The target is a KTSC domain-containing protein from Pseudomonadota. Its binding site spans an N-terminal strand, the neighboring strands and loops, and a helical face.

Target sequence: MEMIAVHSSAMTAVGYDPATRRMRIRFEQGHSYDFCGVPSAIHNGLMAAVSKGAYYNQHIRDRYQC

Starting antibody Fv: VH: QVQLVQSGAEVKKPGSSVKVSCKASGGSLSTSYVSWVRQAPGQGLEWMGWIIPSSGTANYAQKFQGRVIITADESSNTAYMELNSLKSEDTAVYYCAKYESFRLSEESDVYILIPAIWGQGTMVTVSS VL: DIVLTQTPLSLPVSLGDQASISCRSSQSLVYSGGNSFLHWYLQKPGQSPKLLIYKASDRASGVPDRFSGSGSGTDFTLKISRVEAEDLGVYFCSQNLQTPIYTFGAGTKLELK

HC and LC mark the antibody's heavy and light chains, and unmarked residues belong to the target. Numbering is sequential along each chain. All structures and binding outcomes here are computational estimates, and none has been measured.

At the start, CDR-H3 pairs its backbone with Met3 and Ala5, CDR-H2 meets the helix at Asn44 and Ala48, and the light chain covers Ala5, His7 and Thr12. Each candidate is compared with the baseline, meaning the best design so far.

The first candidate, LC Y31L/Q98A, ranks worse. In CDR-L1, LC Tyr31 rests against Ala5 and Thr12 and hydrogen bonds to the Thr12 backbone. Leucine has no hydroxyl and sits by Val6 and His7 instead. LC Gln98 only grazed His7, so losing the tyrosine is the likelier cause, though the mutations are not separated.

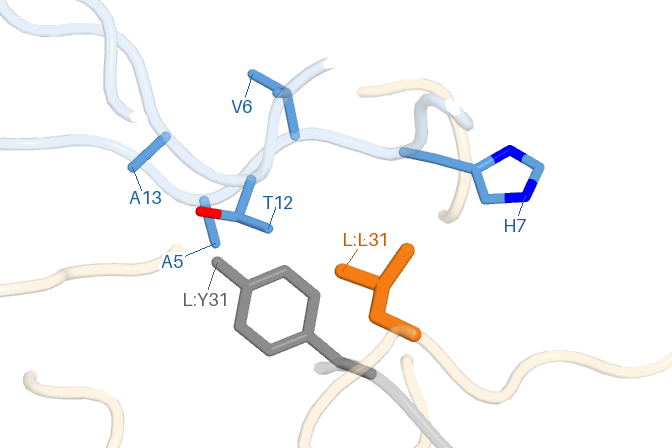
LC Y31L near Ala5, Val6, His7 and Thr12, with the old side chain gray, the new one orange and target residues blue. These views use one predicted model apiece and draw its polar contacts as dashes; the text counts only contacts that most of the models share.

LC Y31N alone is predicted to diminish binding. Asparagine merely brushes Val6 and His7, and a new hydrogen bond from LC Ser32 to Glu28 does not compensate. A short polar side chain apparently cannot replace the ring and its reach to Thr12.

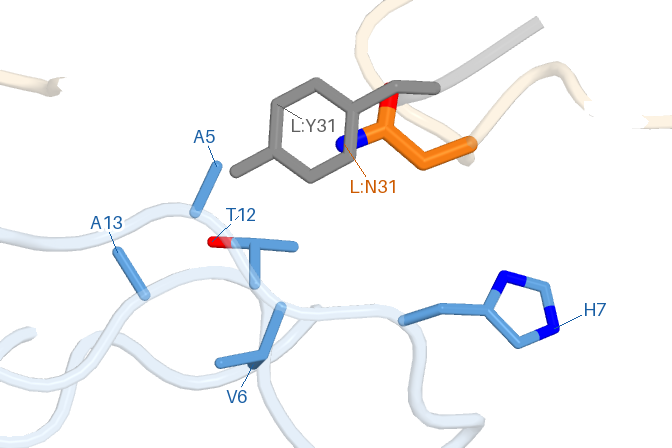
LC Y31N beside Ala5, Val6, His7 and Thr12.

HC S101G is predicted to be neutral, and the baseline stays. This CDR-H3 serine makes only glancing contact with Glu2, so glycine has little to lose.

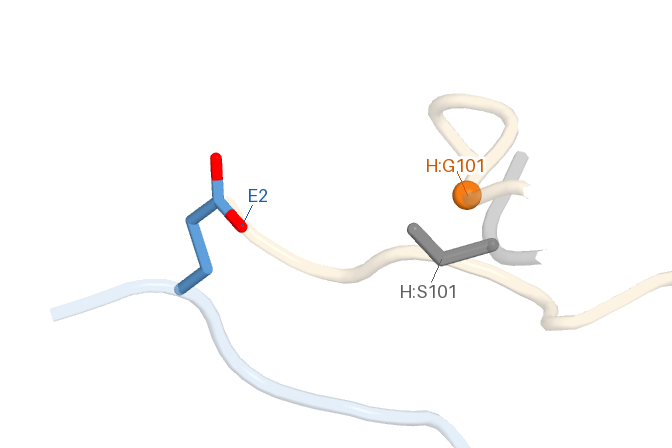
HC S101G with Glu2.

HC I52D/V110F is disfavored by the calculation. HC Asp52 keeps the isoleucine's contact with Asn44 and adds a hydrogen bond. HC Val110 fits against Met3, Ala5 and Ala13, whereas phenylalanine trades Ala5 for Arg26, and the backbone bond from HC Asp109 to Met3 disappears. The larger ring may disturb the strand pairing, but either mutation could be responsible.

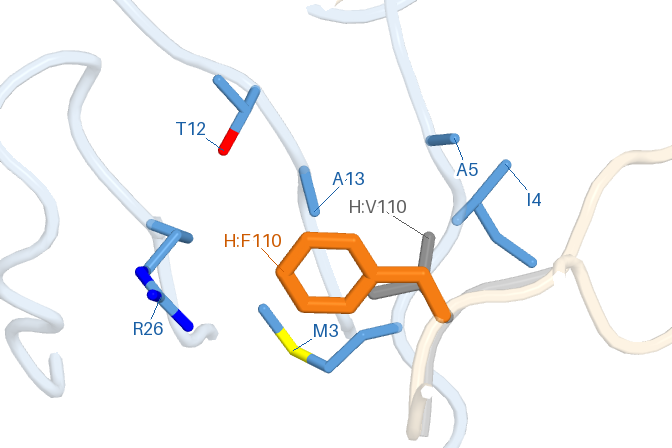
HC V110F among Met3, Ala5, Ala13 and Arg26.

With HC D109E/Y111G, the design is expected to be a weaker binder. Both positions keep their backbone hydrogen bonds. However, the longer glutamate loses the salt bridge HC Asp109 makes with Arg26, and glycine gives up the tyrosine's contact with Glu2. Either side-chain loss could matter.

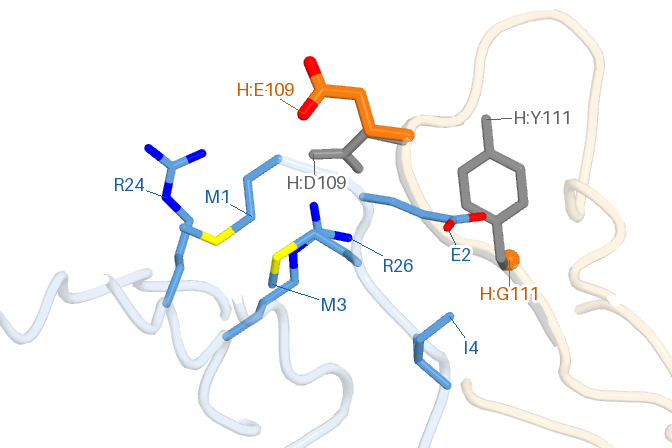
HC D109E/Y111G near Glu2, Met3, Ile4 and Arg26.

HC W50I ranks about the same and is not kept. The CDR-H2 tryptophan only skims Met47 and isoleucine makes no lasting contact, which suggests a peripheral position.

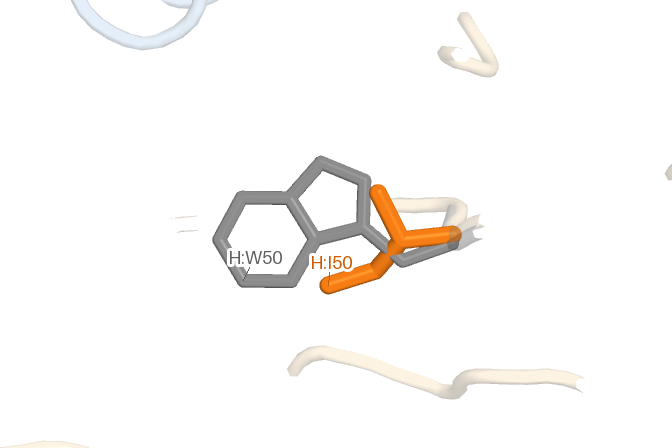
HC W50I, with the old binder overlaid on the new pose and no target residue near enough to draw.

HC Y111E is predicted to be deleterious. Its backbone still pairs with Met3 and Ala5, but the side chain puts a negative charge beside Glu2, where repulsion is likely. The neighboring backbone bond between HC Asp109 and Met3 is also lost.

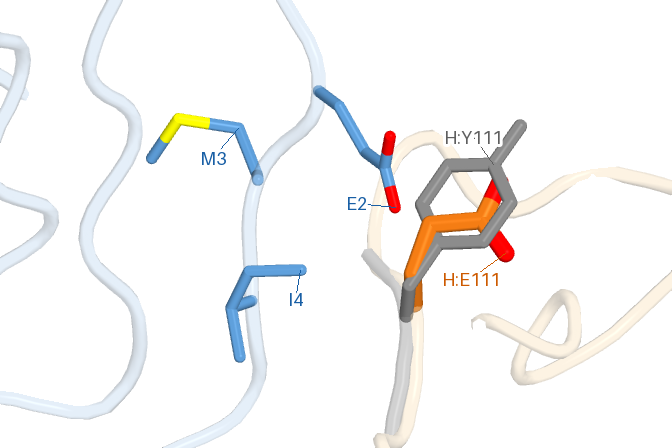
HC Y111E beside Glu2, Met3 and Ile4.

LC Y31H ranks worse. Histidine retains contact with Ala5 and hydrogen bonds to the Val6 backbone, but lets go of Thr12. Having an aromatic ring does not seem sufficient here.

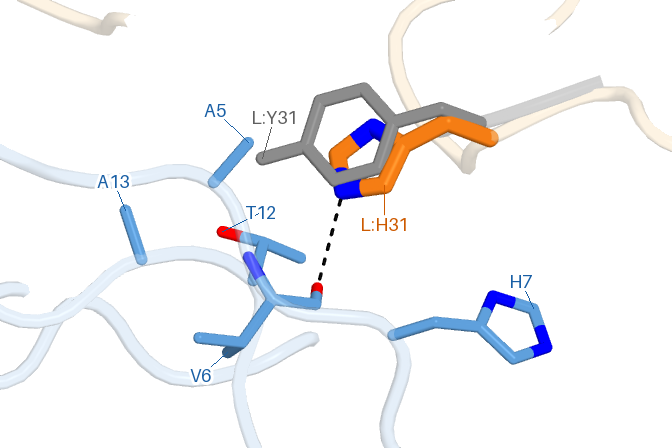
LC Y31H with Ala5, Val6, His7 and Thr12.

For LC F37L, predicted binding is essentially unchanged, and the baseline stands. Leucine loses the contact this CDR-L1 phenylalanine makes with Ala5, which evidently contributes little.

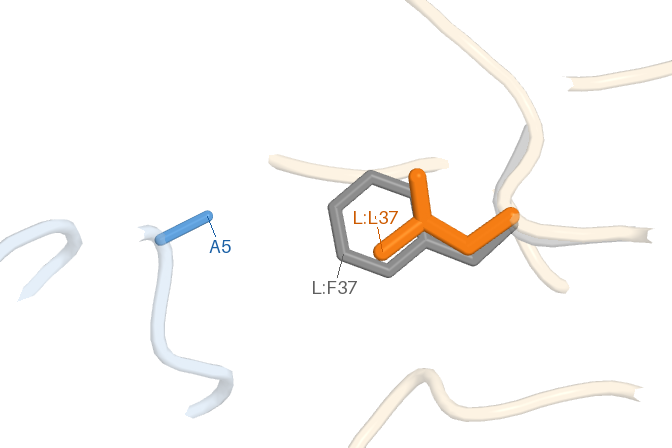
LC F37L next to Ala5.

HC Y111V is predicted to boost binding and becomes the baseline. Valine preserves the backbone bonds to Met3 and Ala5 and the contact with Glu2, while adding Ile4. Its β-branched, nonpolar side chain suits a strand and plausibly fits Ile4 better than tyrosine does. LC Tyr31 also picks up Val6.

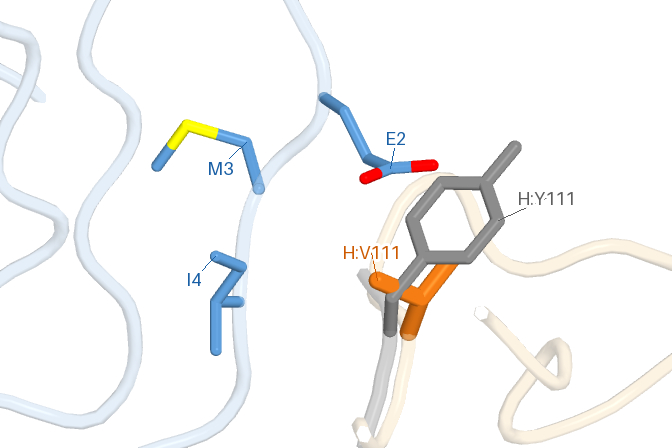
HC Y111V against Glu2, Met3 and Ile4.

Combining HC S101K with LC Y31H is expected to give a much weaker binder. In the current baseline, HC Ser101 hydrogen bonds to Glu2, and lysine turns this into a salt bridge. LC His31 holds Ala5 and Thr12 and bonds to the Val6 and Thr12 backbones. These contacts do not explain the large drop. The histidine was already unfavorable alone, and the lysine's share is unknown.

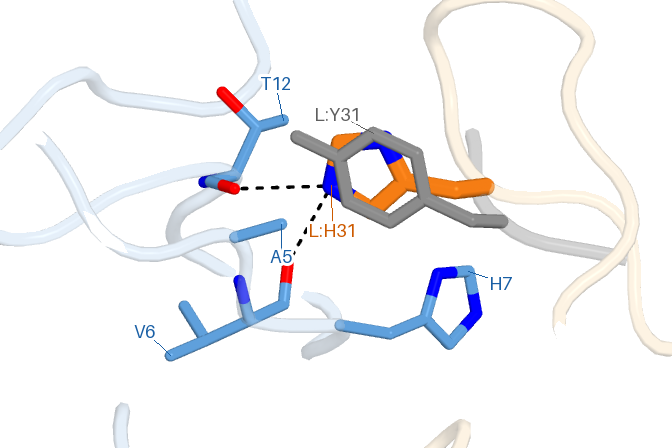
LC Y31H near Ala5, Val6, His7 and Thr12.

The calculation disfavors HC V111Y with LC T99S. Restoring tyrosine removes the Ile4 contact, while the CDR-L3 mutation only swaps a faint touch on Met47 for one on Lys52. Since valine outranked tyrosine in isolation, the reversion probably accounts for the loss.

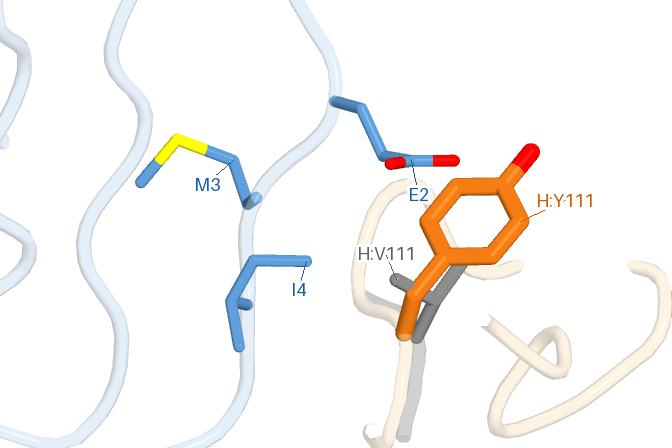
HC V111Y with Glu2, Met3 and Ile4.

HC I52S/S54Y ranks better and is carried forward. Neither original CDR-H2 residue holds a consistent contact in the current baseline model. HC Tyr54 now reaches Tyr16, Pro18 and His43, ring-bearing residues that suit an aromatic partner. HC Ser52 lightly touches Asn44, and HC Ser55 gains Ser40. The tyrosine looks like the main contributor, although the smaller serine may make room for it and neither is tested alone.

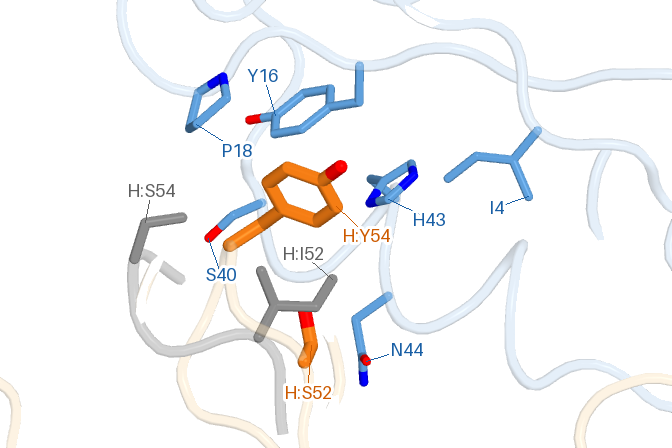
HC I52S/S54Y near Tyr16, Pro18, Ser40, His43 and Asn44.

HC V110E/V111Y is predicted to diminish binding. Glutamate forms a salt bridge with Arg26 and keeps Ala13, but abandons Met3 and Ala5, while tyrosine again loses Ile4. The reversion could explain the result by itself, so all that is clear is that the new ion pair does not rescue it.

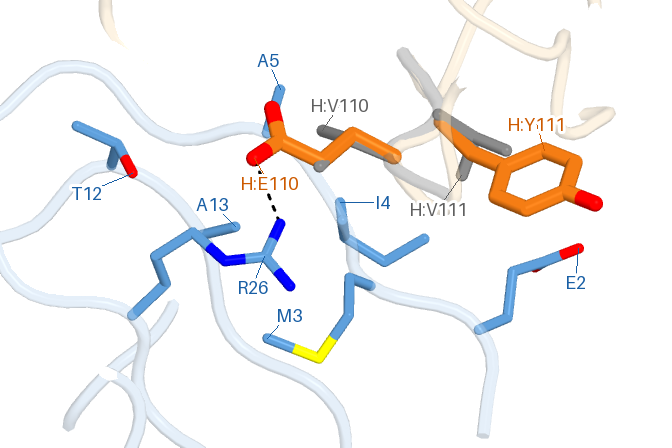
HC V110E/V111Y with Met3, Ile4, Ala5, Ala13 and Arg26.

HC L113V is predicted to be beneficial and joins the baseline. Both leucine and valine contact Ile4. With valine present, HC Tyr54 also reaches Ile4, and HC Thr57 goes from simple contact with Asn44 to a hydrogen bond. The shorter CDR-H3 side chain may let CDR-H2 settle more closely.

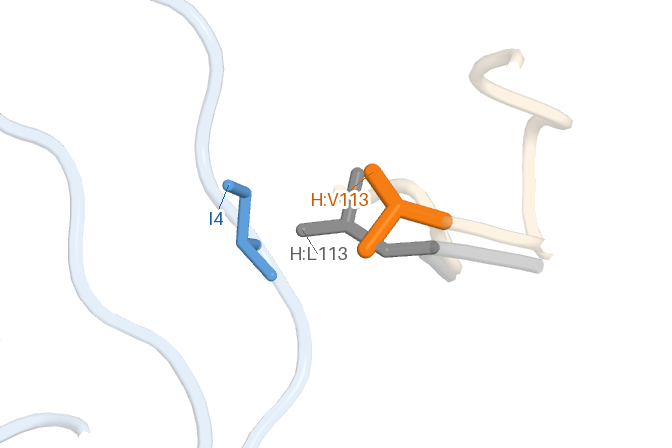
HC L113V beside Ile4.

The best design overall carries HC I52S/S54Y/Y111V/L113V with the light chain unchanged. It ranks far better than the start, and its interface is predicted with confidence.

Final antibody Fv: VH: QVQLVQSGAEVKKPGSSVKVSCKASGGSLSTSYVSWVRQAPGQGLEWMGWISPYSGTANYAQKFQGRVIITADESSNTAYMELNSLKSEDTAVYYCAKYESFRLSEESDVVIVIPAIWGQGTMVTVSS VL: DIVLTQTPLSLPVSLGDQASISCRSSQSLVYSGGNSFLHWYLQKPGQSPKLLIYKASDRASGVPDRFSGSGSGTDFTLKISRVEAEDLGVYFCSQNLQTPIYTFGAGTKLELK

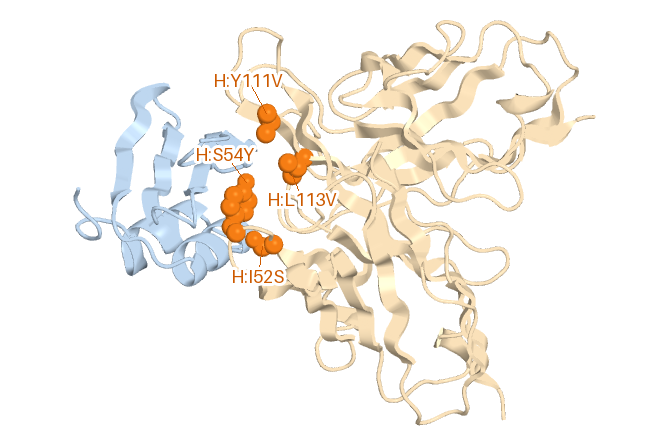
The final complex, with the target pale blue, the binder pale orange and side chains that differ from the start shown as orange spheres.

For this target, the predictions favor a CDR-H3 that pairs its backbone with Met3 and Ala5 and presents compact nonpolar side chains: HC Val110 toward Met3, Ala5 and Ala13, and HC Val111 and Val113 around Ile4. HC Asp109 pairs with Arg26 and HC Ser101 with Glu2. In CDR-H2, they favor the aromatic HC Tyr54 against Ile4, Tyr16, Pro18 and His43, together with a small HC Ser52. LC Tyr31 is best kept for its fit against Ala5 and its bond to the Thr12 backbone, whereas HC Trp50 and LC Phe37 each tolerate the aliphatic replacement tried.

The predictions argue against an acidic residue beside Glu2 and against leucine, asparagine or histidine in place of LC Tyr31. Bulk or charge at HC position 110 is also suspect, though tested only in combination, and an extra salt bridge is no guarantee of better predicted binding.